# Substitutions in a nanobody against a Bacteroidota response regulatory domain

A lone arginine sits on a loop of this binding site, which also holds several aspartates and a largely hydrophobic helical face. The target is a response regulatory domain-containing protein from Bacteroidota, and the binder is a nanobody. Every structure and every effect on binding described here is predicted by computation, not measured.

Target sequence: METIIVQDKDESILDVLTLALEQEGFEVISVNTCDEKKILELIDKQRPHAVMLDIRLSDQDCIEVCKMIKLKYPHLPVIALSCNSNVHEQYHEDGFDGYIQKPFDLDLLYKVIRKHISK

Starting nanobody: EVQLVESGGGVVQPGGSLRLSCAASGFTFSNYILFWYRQAAGIERELIALILIDGSTLYVDSVKGRFTISRDNSENTMYLQMNSLRAEDTGLYYCAAKNLYSDDGYDEDTLYWGQGTLVTVSS

Backbone model:
Amino acid sequence: METIIVQDKDESILDVLTLALEQEGFEVISVNTCDEKKILELIDKQRPHAVMLDIRLSDQDCIEVCKMIKLKYPHLPVIALSCNSNVHEQYHEDGFDGYIQKPFDLDLLYKVIRKHISK
Amino acid sequence: EVQLVESGGGVVQPGGSLRLSCAASGFTFSNYILFWYRQAAGIERELIALILIDGSTLYVDSVKGRFTISRDNSENTMYLQMNSLRAEDTGLYYCAAKNLYSDDGYDEDTLYWGQGTLVTVSS
């Protein structure tokens, strides 16, 4: 029912996220690049309820994509996925509405997603 | 130095069962996501099941309910219990392992792979 766009460069991590979120009842649209034009087109076409972006260390491209999403779709939750231990301090300065630190378990993944999509 | 070795493949009739094992040396499974893939002739390798660090399991629809993945971190071994086998399950079965700390890029080099064990389901 609810749709999530998930971006990660690593196909095995996309597989993990896709299977996990589908098991929780979400429709998943996966993207393996952090391309602003492609992601904005997907948002306009698919009208997702949330977007997850994998943020590597010093990944300026995905931070810029997040900022553009928030500019055009200010109510669309954008959640950072990162292995960086300081993501809990940095995510809001980078424009994200929430974060998930790797490694994560399914309970954490579902809680964060549900929190931001919430009603 | 890092090795994954699958075992337990064989020939089985439809409806039969097999249990695959994947033993690791040179690293400790406890920090890794573990995967089973399979490859039928002429087809790309496909993911079938995975088990997360916390023990949570995920399956593709074609094997859900028939296959069970498990891990024993104290033995550095992963298992795939395959029940109700069908002809379409025939193929090479590979275990793979990925450390989440190493998310520097997308390529095959970020996964450790076994050499595969053959499962043949035929009457």

Numbering runs sequentially along each chain, without an antibody scheme. Each variant is compared with the parent sequence, meaning the best design so far.

## Trp98 and Glu104

The first variant has tryptophan in place of Lys98 and glutamate in place of Asp104, both in CDR3. Lys98 forms a salt bridge with target Asp10 and touches Ile13, while Asp104 has no steady partner. The variant ranks far lower, with no reliable placement on the target. Lost charge or added bulk at 98 may be responsible.

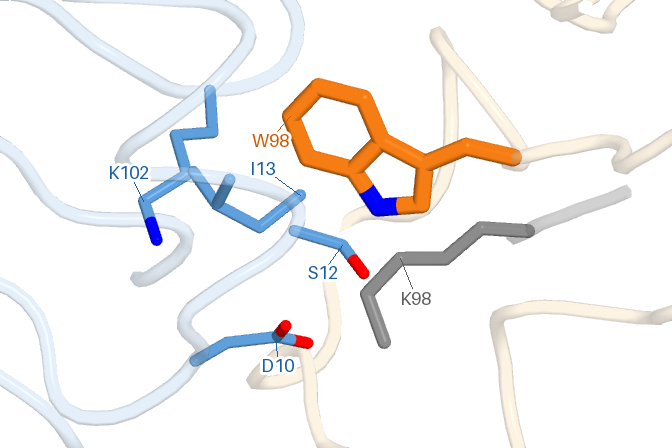
Tryptophan in place of Lys98 near target Asp10 and Ile13, with the old side chain gray, the new one orange and target residues blue. Each close-up shows one of several predicted models, with close polar atoms joined by dashes; only those that persist from model to model count as bonds in the text.

## Ile58

Isoleucine goes in place of Leu58, a CDR2 residue resting on target Leu19, Ala20 and Gln23. This ranks lower. Ile58 keeps the first two contacts but trades Gln23 for target Leu106, suggesting that branching near the backbone fits this helical surface less well.

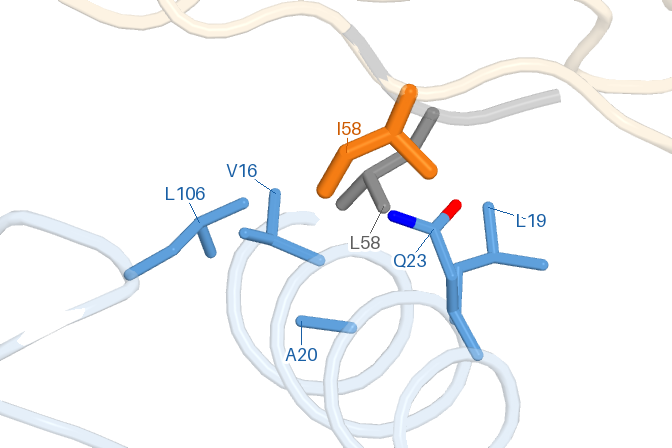
Isoleucine in place of Leu58, beside target Leu19, Ala20, Gln23 and Leu106.

## Tyr35, Ser50 and Gly100

Here tyrosine stands in place of Phe35, serine in place of Leu50 and glycine in place of Leu100. On the target, Phe35 touches Ser12 and Val16, Leu50 touches Val16, and Leu100 touches Ile13 and Pro103. The ranking drops sharply. No dependable complex emerges, plausibly because so much hydrophobic packing is removed.

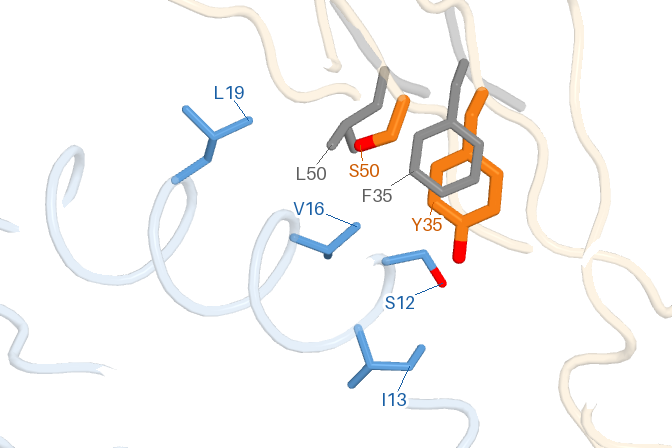
Tyrosine in place of Phe35 and serine in place of Leu50, near target Ser12 and Val16.

## Val58 and Glu100

Valine in place of Leu58 comes with glutamate in place of Leu100, altering the contacts around target Leu19 and Ile13, respectively. The pair ranks far lower, and its position on the target is uncertain. Valine may be too short, and glutamate would bring charge into a nonpolar patch.

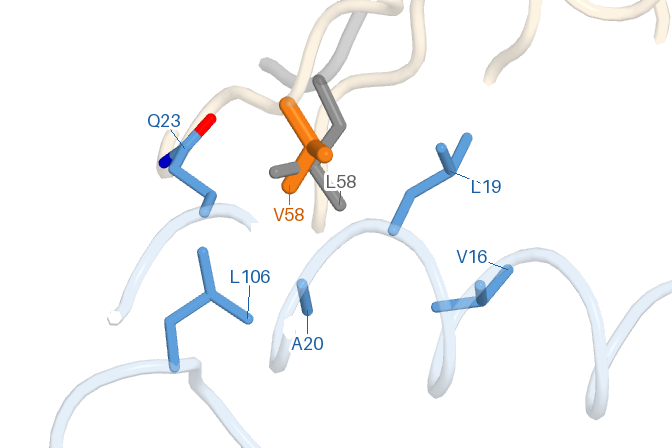
Valine in place of Leu58, facing target Leu19, Ala20 and Gln23.

## Glu103

In CDR3, glutamate goes in place of Asp103, which only grazes target Cys83. The rank is essentially unchanged, and the parent sequence stays. Glu103 finds no lasting partner, as might be expected of a conservative change at the edge of the interface.

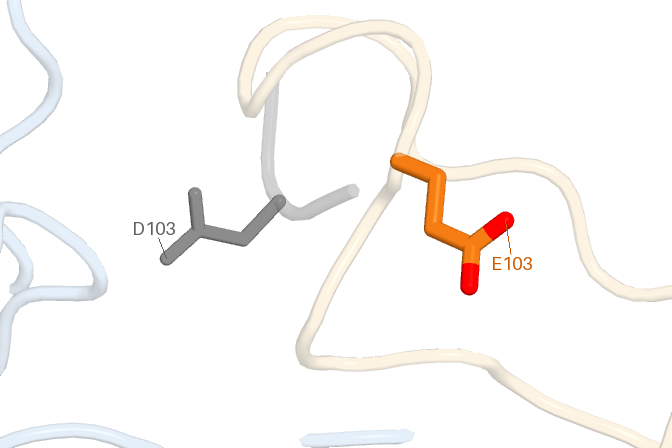
Glutamate in place of Asp103, with the old binder laid onto the new pose and no target residue near enough to draw.

## Ser54

Next is serine in place of the nanobody's Asp54, a CDR2 residue lying against the similarly charged target Asp105. The variant ranks higher and becomes the parent sequence. Ser54 only brushes Asp105, while binder Leu58 gains target Leu106 and binder Val60 gains target Leu19. Relief of charge repulsion is the likely reason.

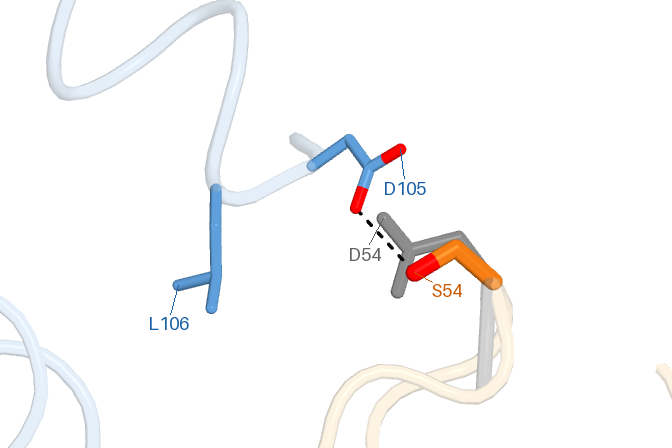
Serine in place of Asp54, beside target Asp105 and Leu106.

## Asp31 and Phe100

Aspartate in place of Asn31, a CDR1 residue without steady contact, accompanies phenylalanine in place of Leu100, which touches target Ile13 and Pro103. Together they rank higher, and both are carried forward. The ring keeps those contacts and adds target Lys102 and Phe104, while binder Ser56 gains a hydrogen bond to target Asp105. Asp31 remains unengaged, so broader packing seems the likelier explanation.

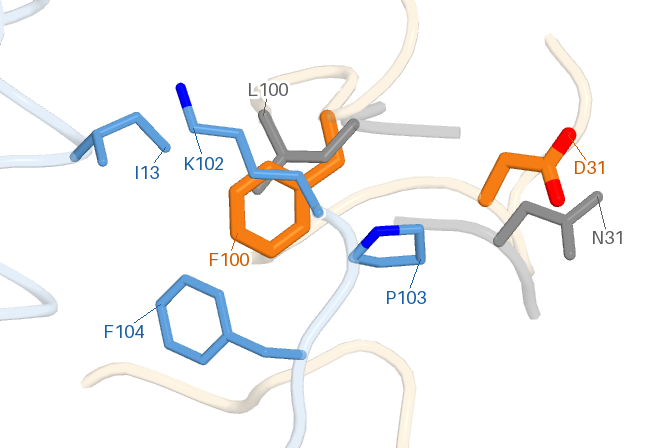
Phenylalanine in place of Leu100 and aspartate in place of Asn31, with target Ile13, Lys102, Pro103 and Phe104.

## Leu98

Leucine is tried in place of Lys98, the salt-bridge partner of target Asp10. It ranks lower. Leu98 lies against target Ser12 and Ile13, but the bridge is gone, as are hydrogen bonds from binder Ser54 and Ser56 to target Asp105. In this parent sequence, the new packing apparently cannot repay those losses.

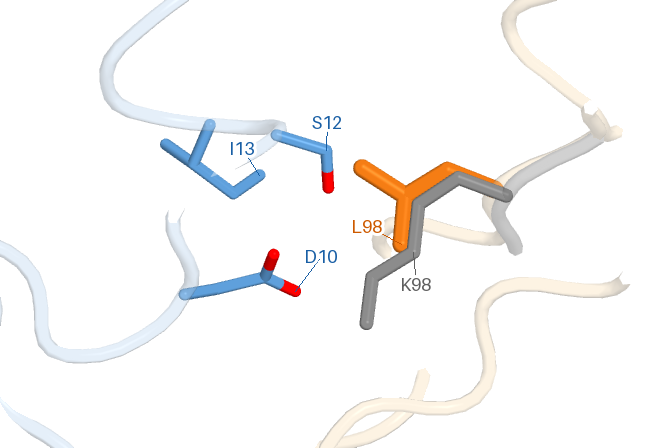
Leucine in place of Lys98, near target Asp10, Ser12 and Ile13.

## Gln52 and Gly103

This variant puts glutamine in place of Leu52, which meets target Leu106 from CDR2, and glycine in place of Asp103, which skims target Cys83. It falls far below the parent sequence and has no trustworthy placement. A polar amide may spoil the leucine pairing, and glycine may loosen CDR3.

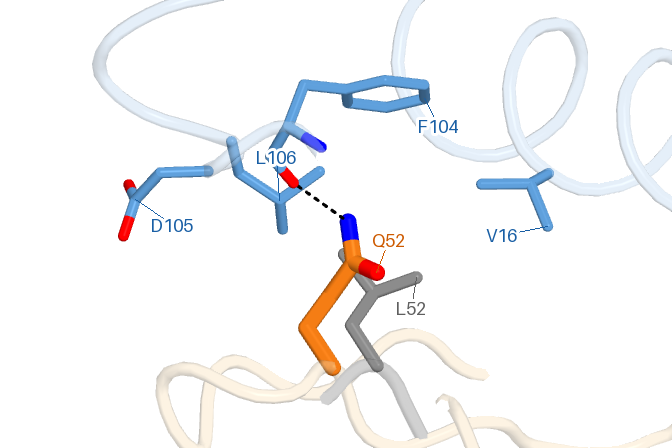
Glutamine in place of Leu52, near target Val16 and Leu106.

## Leu100

Leucine returns in place of Phe100, whose ring spans target Ile13, Lys102, Pro103 and Phe104. The result is a lower rank. Leu100 retains only Pro103, and because the nanobody keeps Asp31, the comparison supports a benefit from the ring itself in this setting.

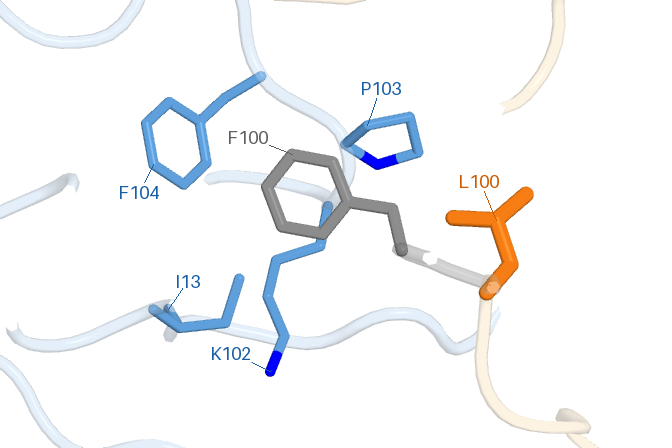
Leucine in place of Phe100, among target Ile13, Lys102, Pro103 and Phe104.

## Gly57, Gly58 and Tyr111

Glycines go in place of Thr57 and Leu58, with tyrosine in place of Leu111. Thr57 has no steady contact, Leu58 covers the patch around target Leu19, and Leu111 touches target Ser12. This combination ranks far lower, without a credible complex. Adjacent glycines probably both strip away packing and make CDR2 too flexible.

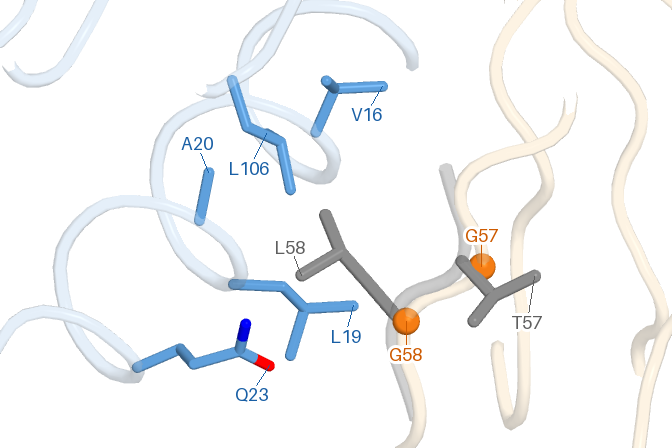
Glycines in place of Thr57 and Leu58, with the variant laid onto the earlier pose near target Leu19, Ala20 and Leu106.

## Leu98, Leu100 and Ser106

CDR3 now receives leucine in place of Lys98, leucine in place of Phe100 and serine in place of Tyr106. The old residues respectively bridge to target Asp10, cover the patch around target Pro103, and make a backbone hydrogen bond to target Arg56. The variant ranks higher, and all three substitutions enter the parent sequence.

Leu98 touches target Ser12 and Ile13, Leu100 touches target Ile13, Cys83 and Pro103, and Ser106 has no steady partner. Binder Tyr101 newly lies against target Arg56 and hydrogen-bonds to the backbone of Ile55 and Cys83. Each leucine ranks lower alone, so the gain seems to depend on the combination, perhaps through a rearranged loop. Serine's own contribution is not isolated.

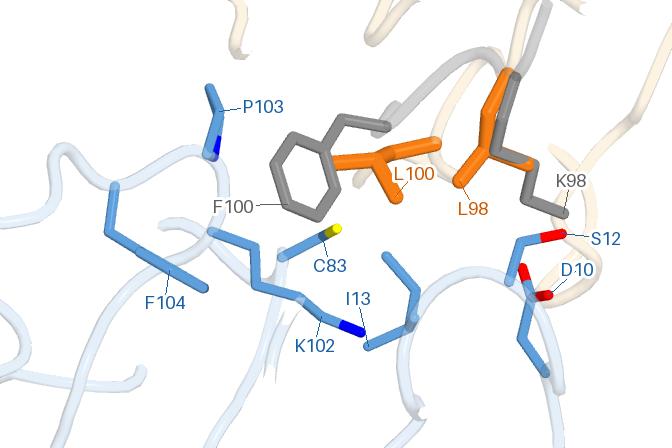
Leucines in place of Lys98 and Phe100, near target Ser12, Ile13, Cys83 and Pro103.

## Ile56 and Glu107

Isoleucine in place of Ser56, which touches target Leu106, is paired with glutamate in place of Asp107, which hydrogen-bonds to target Arg56 and Ser58. The rank falls steeply, and no reliable arrangement is found. The longer acid may misalign those bonds, or isoleucine may crowd CDR2.

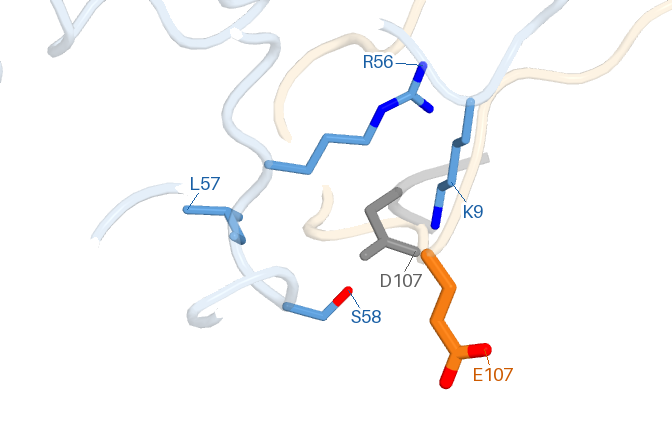
Glutamate in place of Asp107, beside target Arg56 and Ser58.

## Tyr35, Pro53 and Thr109

The substitutions are tyrosine in place of Phe35, proline in place of Ile53 and threonine in place of Asp109. Phe35 touches target Ser12 and Val16, and Ile53 touches target Pro103. Asp109 forms a salt bridge with target Arg56, close to the like charges of Asp8 and Asp10. The variant ranks lower.

Tyr35 and Pro53 preserve the packing, Tyr35 adds a hydrogen bond to the target's Ser12 backbone, and Thr109 makes one to target Asp10. However, the salt bridge disappears, and binder Tyr101 loses target Ile55 and Arg56. Those losses may outweigh the new bonds.

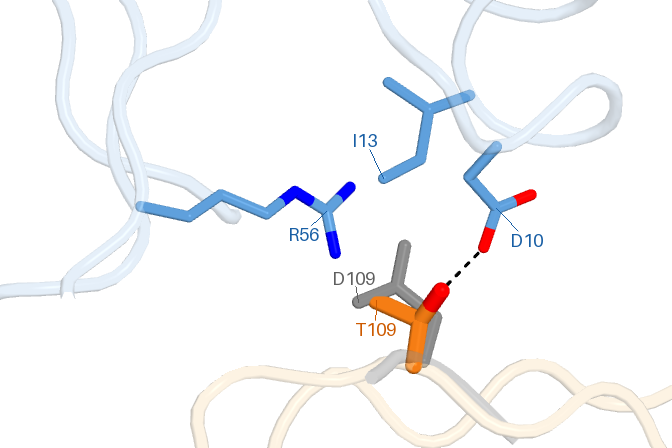
Threonine in place of Asp109, near target Asp10 and Arg56.

## Met101 and Tyr102

Methionine goes in place of Tyr101, which bonds to the target backbone at Ile55 and Cys83, and tyrosine in place of Ser102, which grazes target Leu57. A far lower rank follows. Met101 touches target Pro103 instead, and Tyr102 hardly reaches target Cys83 and Asn84. Methionine has no hydroxyl, and the missing hydrogen bonds are a likely cost.

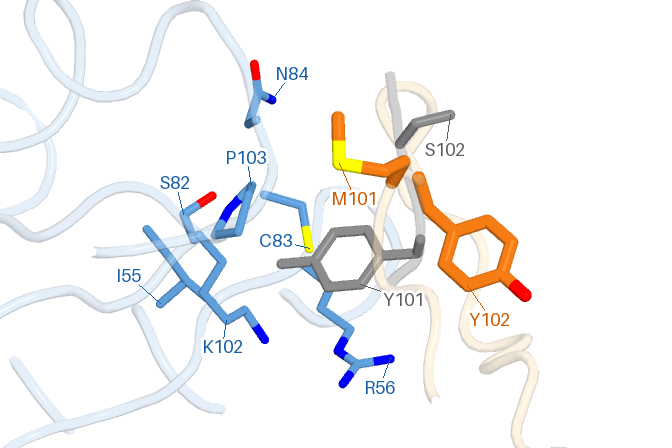
Methionine in place of Tyr101 and tyrosine in place of Ser102, near target Ile55, Arg56, Cys83 and Pro103.

## Phe58, Ala101 and Ser107

This variant carries phenylalanine in place of Leu58, alanine in place of Tyr101 and serine in place of Asp107. Leu58 sits on the patch around target Leu19, while the other two contact target Arg56. It ranks far lower, with its placement unresolved. Disturbing two regions at once may be too much, though no single substitution can be blamed.

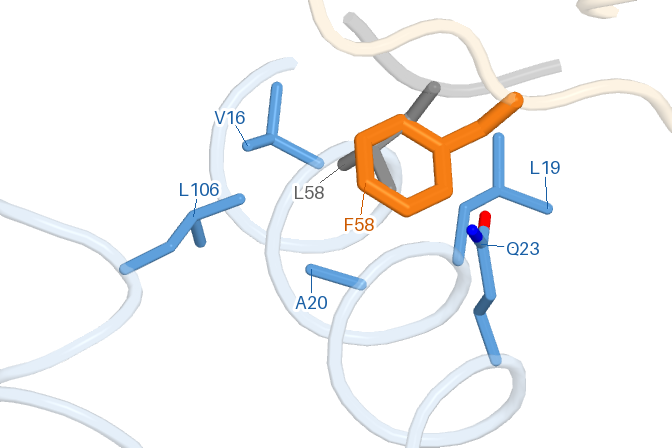
Phenylalanine in place of Leu58, facing target Leu19, Ala20, Gln23 and Leu106.

## Ile50, Val98 and Gly101

Isoleucine in place of Leu50 joins valine in place of Leu98 and glycine in place of Tyr101. On the target, Leu50 touches Val16, Leu98 touches Ser12 and Ile13, and Tyr101 engages Ile55, Arg56 and Cys83. The variant ranks about level with the parent sequence, which is retained. Ile50 adds target Leu19 and binder Leu100 trades target Cys83 for Lys102, while Val98 and Gly101 make only glancing contact. These contacts do not readily explain why losing tyrosine costs so little here.

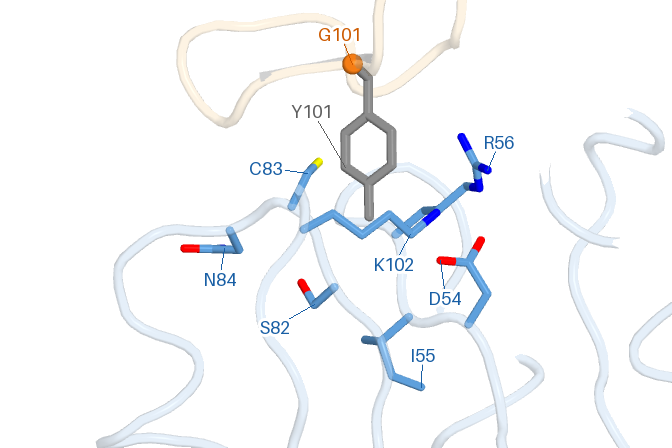
Glycine in place of Tyr101, near target Ile55, Arg56 and Cys83.

## What the target wants from a binder

The best design has aspartate in place of Asn31, serine in place of Asp54, leucine in place of Lys98 and serine in place of Tyr106. It ranks far higher than the start, and its interface is predicted with confidence.

Final nanobody: EVQLVESGGGVVQPGGSLRLSCAASGFTFSDYILFWYRQAAGIERELIALILISGSTLYVDSVKGRFTISRDNSENTMYLQMNSLRAEDTGLYYCAALNLYSDDGSDEDTLYWGQGTLVTVSS

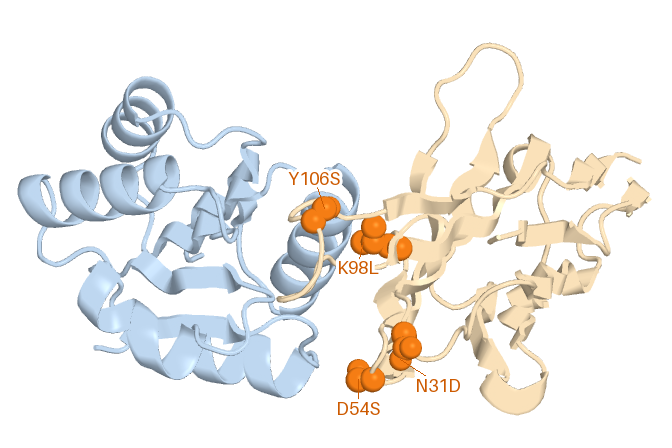
The final complex, with the target pale blue, the binder pale orange and side chains that differ from the start as orange spheres.

The predictions favor hydrophobic side chains against the target's helices: binder Phe35 and Leu50 on Val16, Leu52 on Leu106, and Leu58 across Leu19 and Ala20. Leucine is preferred even to isoleucine at 58. Beside target Asp105, they favor a small neutral residue at binder position 54 over an acid.

In CDR3, the preferences depend on context. Lys98 and Phe100 each outrank leucine while Tyr106 is present, yet two leucines with Ser106 rank higher still. Around target Arg56, the favored design uses Asp107 for hydrogen bonds, Asp109 for a salt bridge and Tyr101 for packing, although one combination tolerates glycine at 101.

Judging from variants with several substitutions, the predictions argue against putting polar residues or glycine on the hydrophobic patches, placing tryptophan at 98, or altering the two aspartates that meet the target's arginine.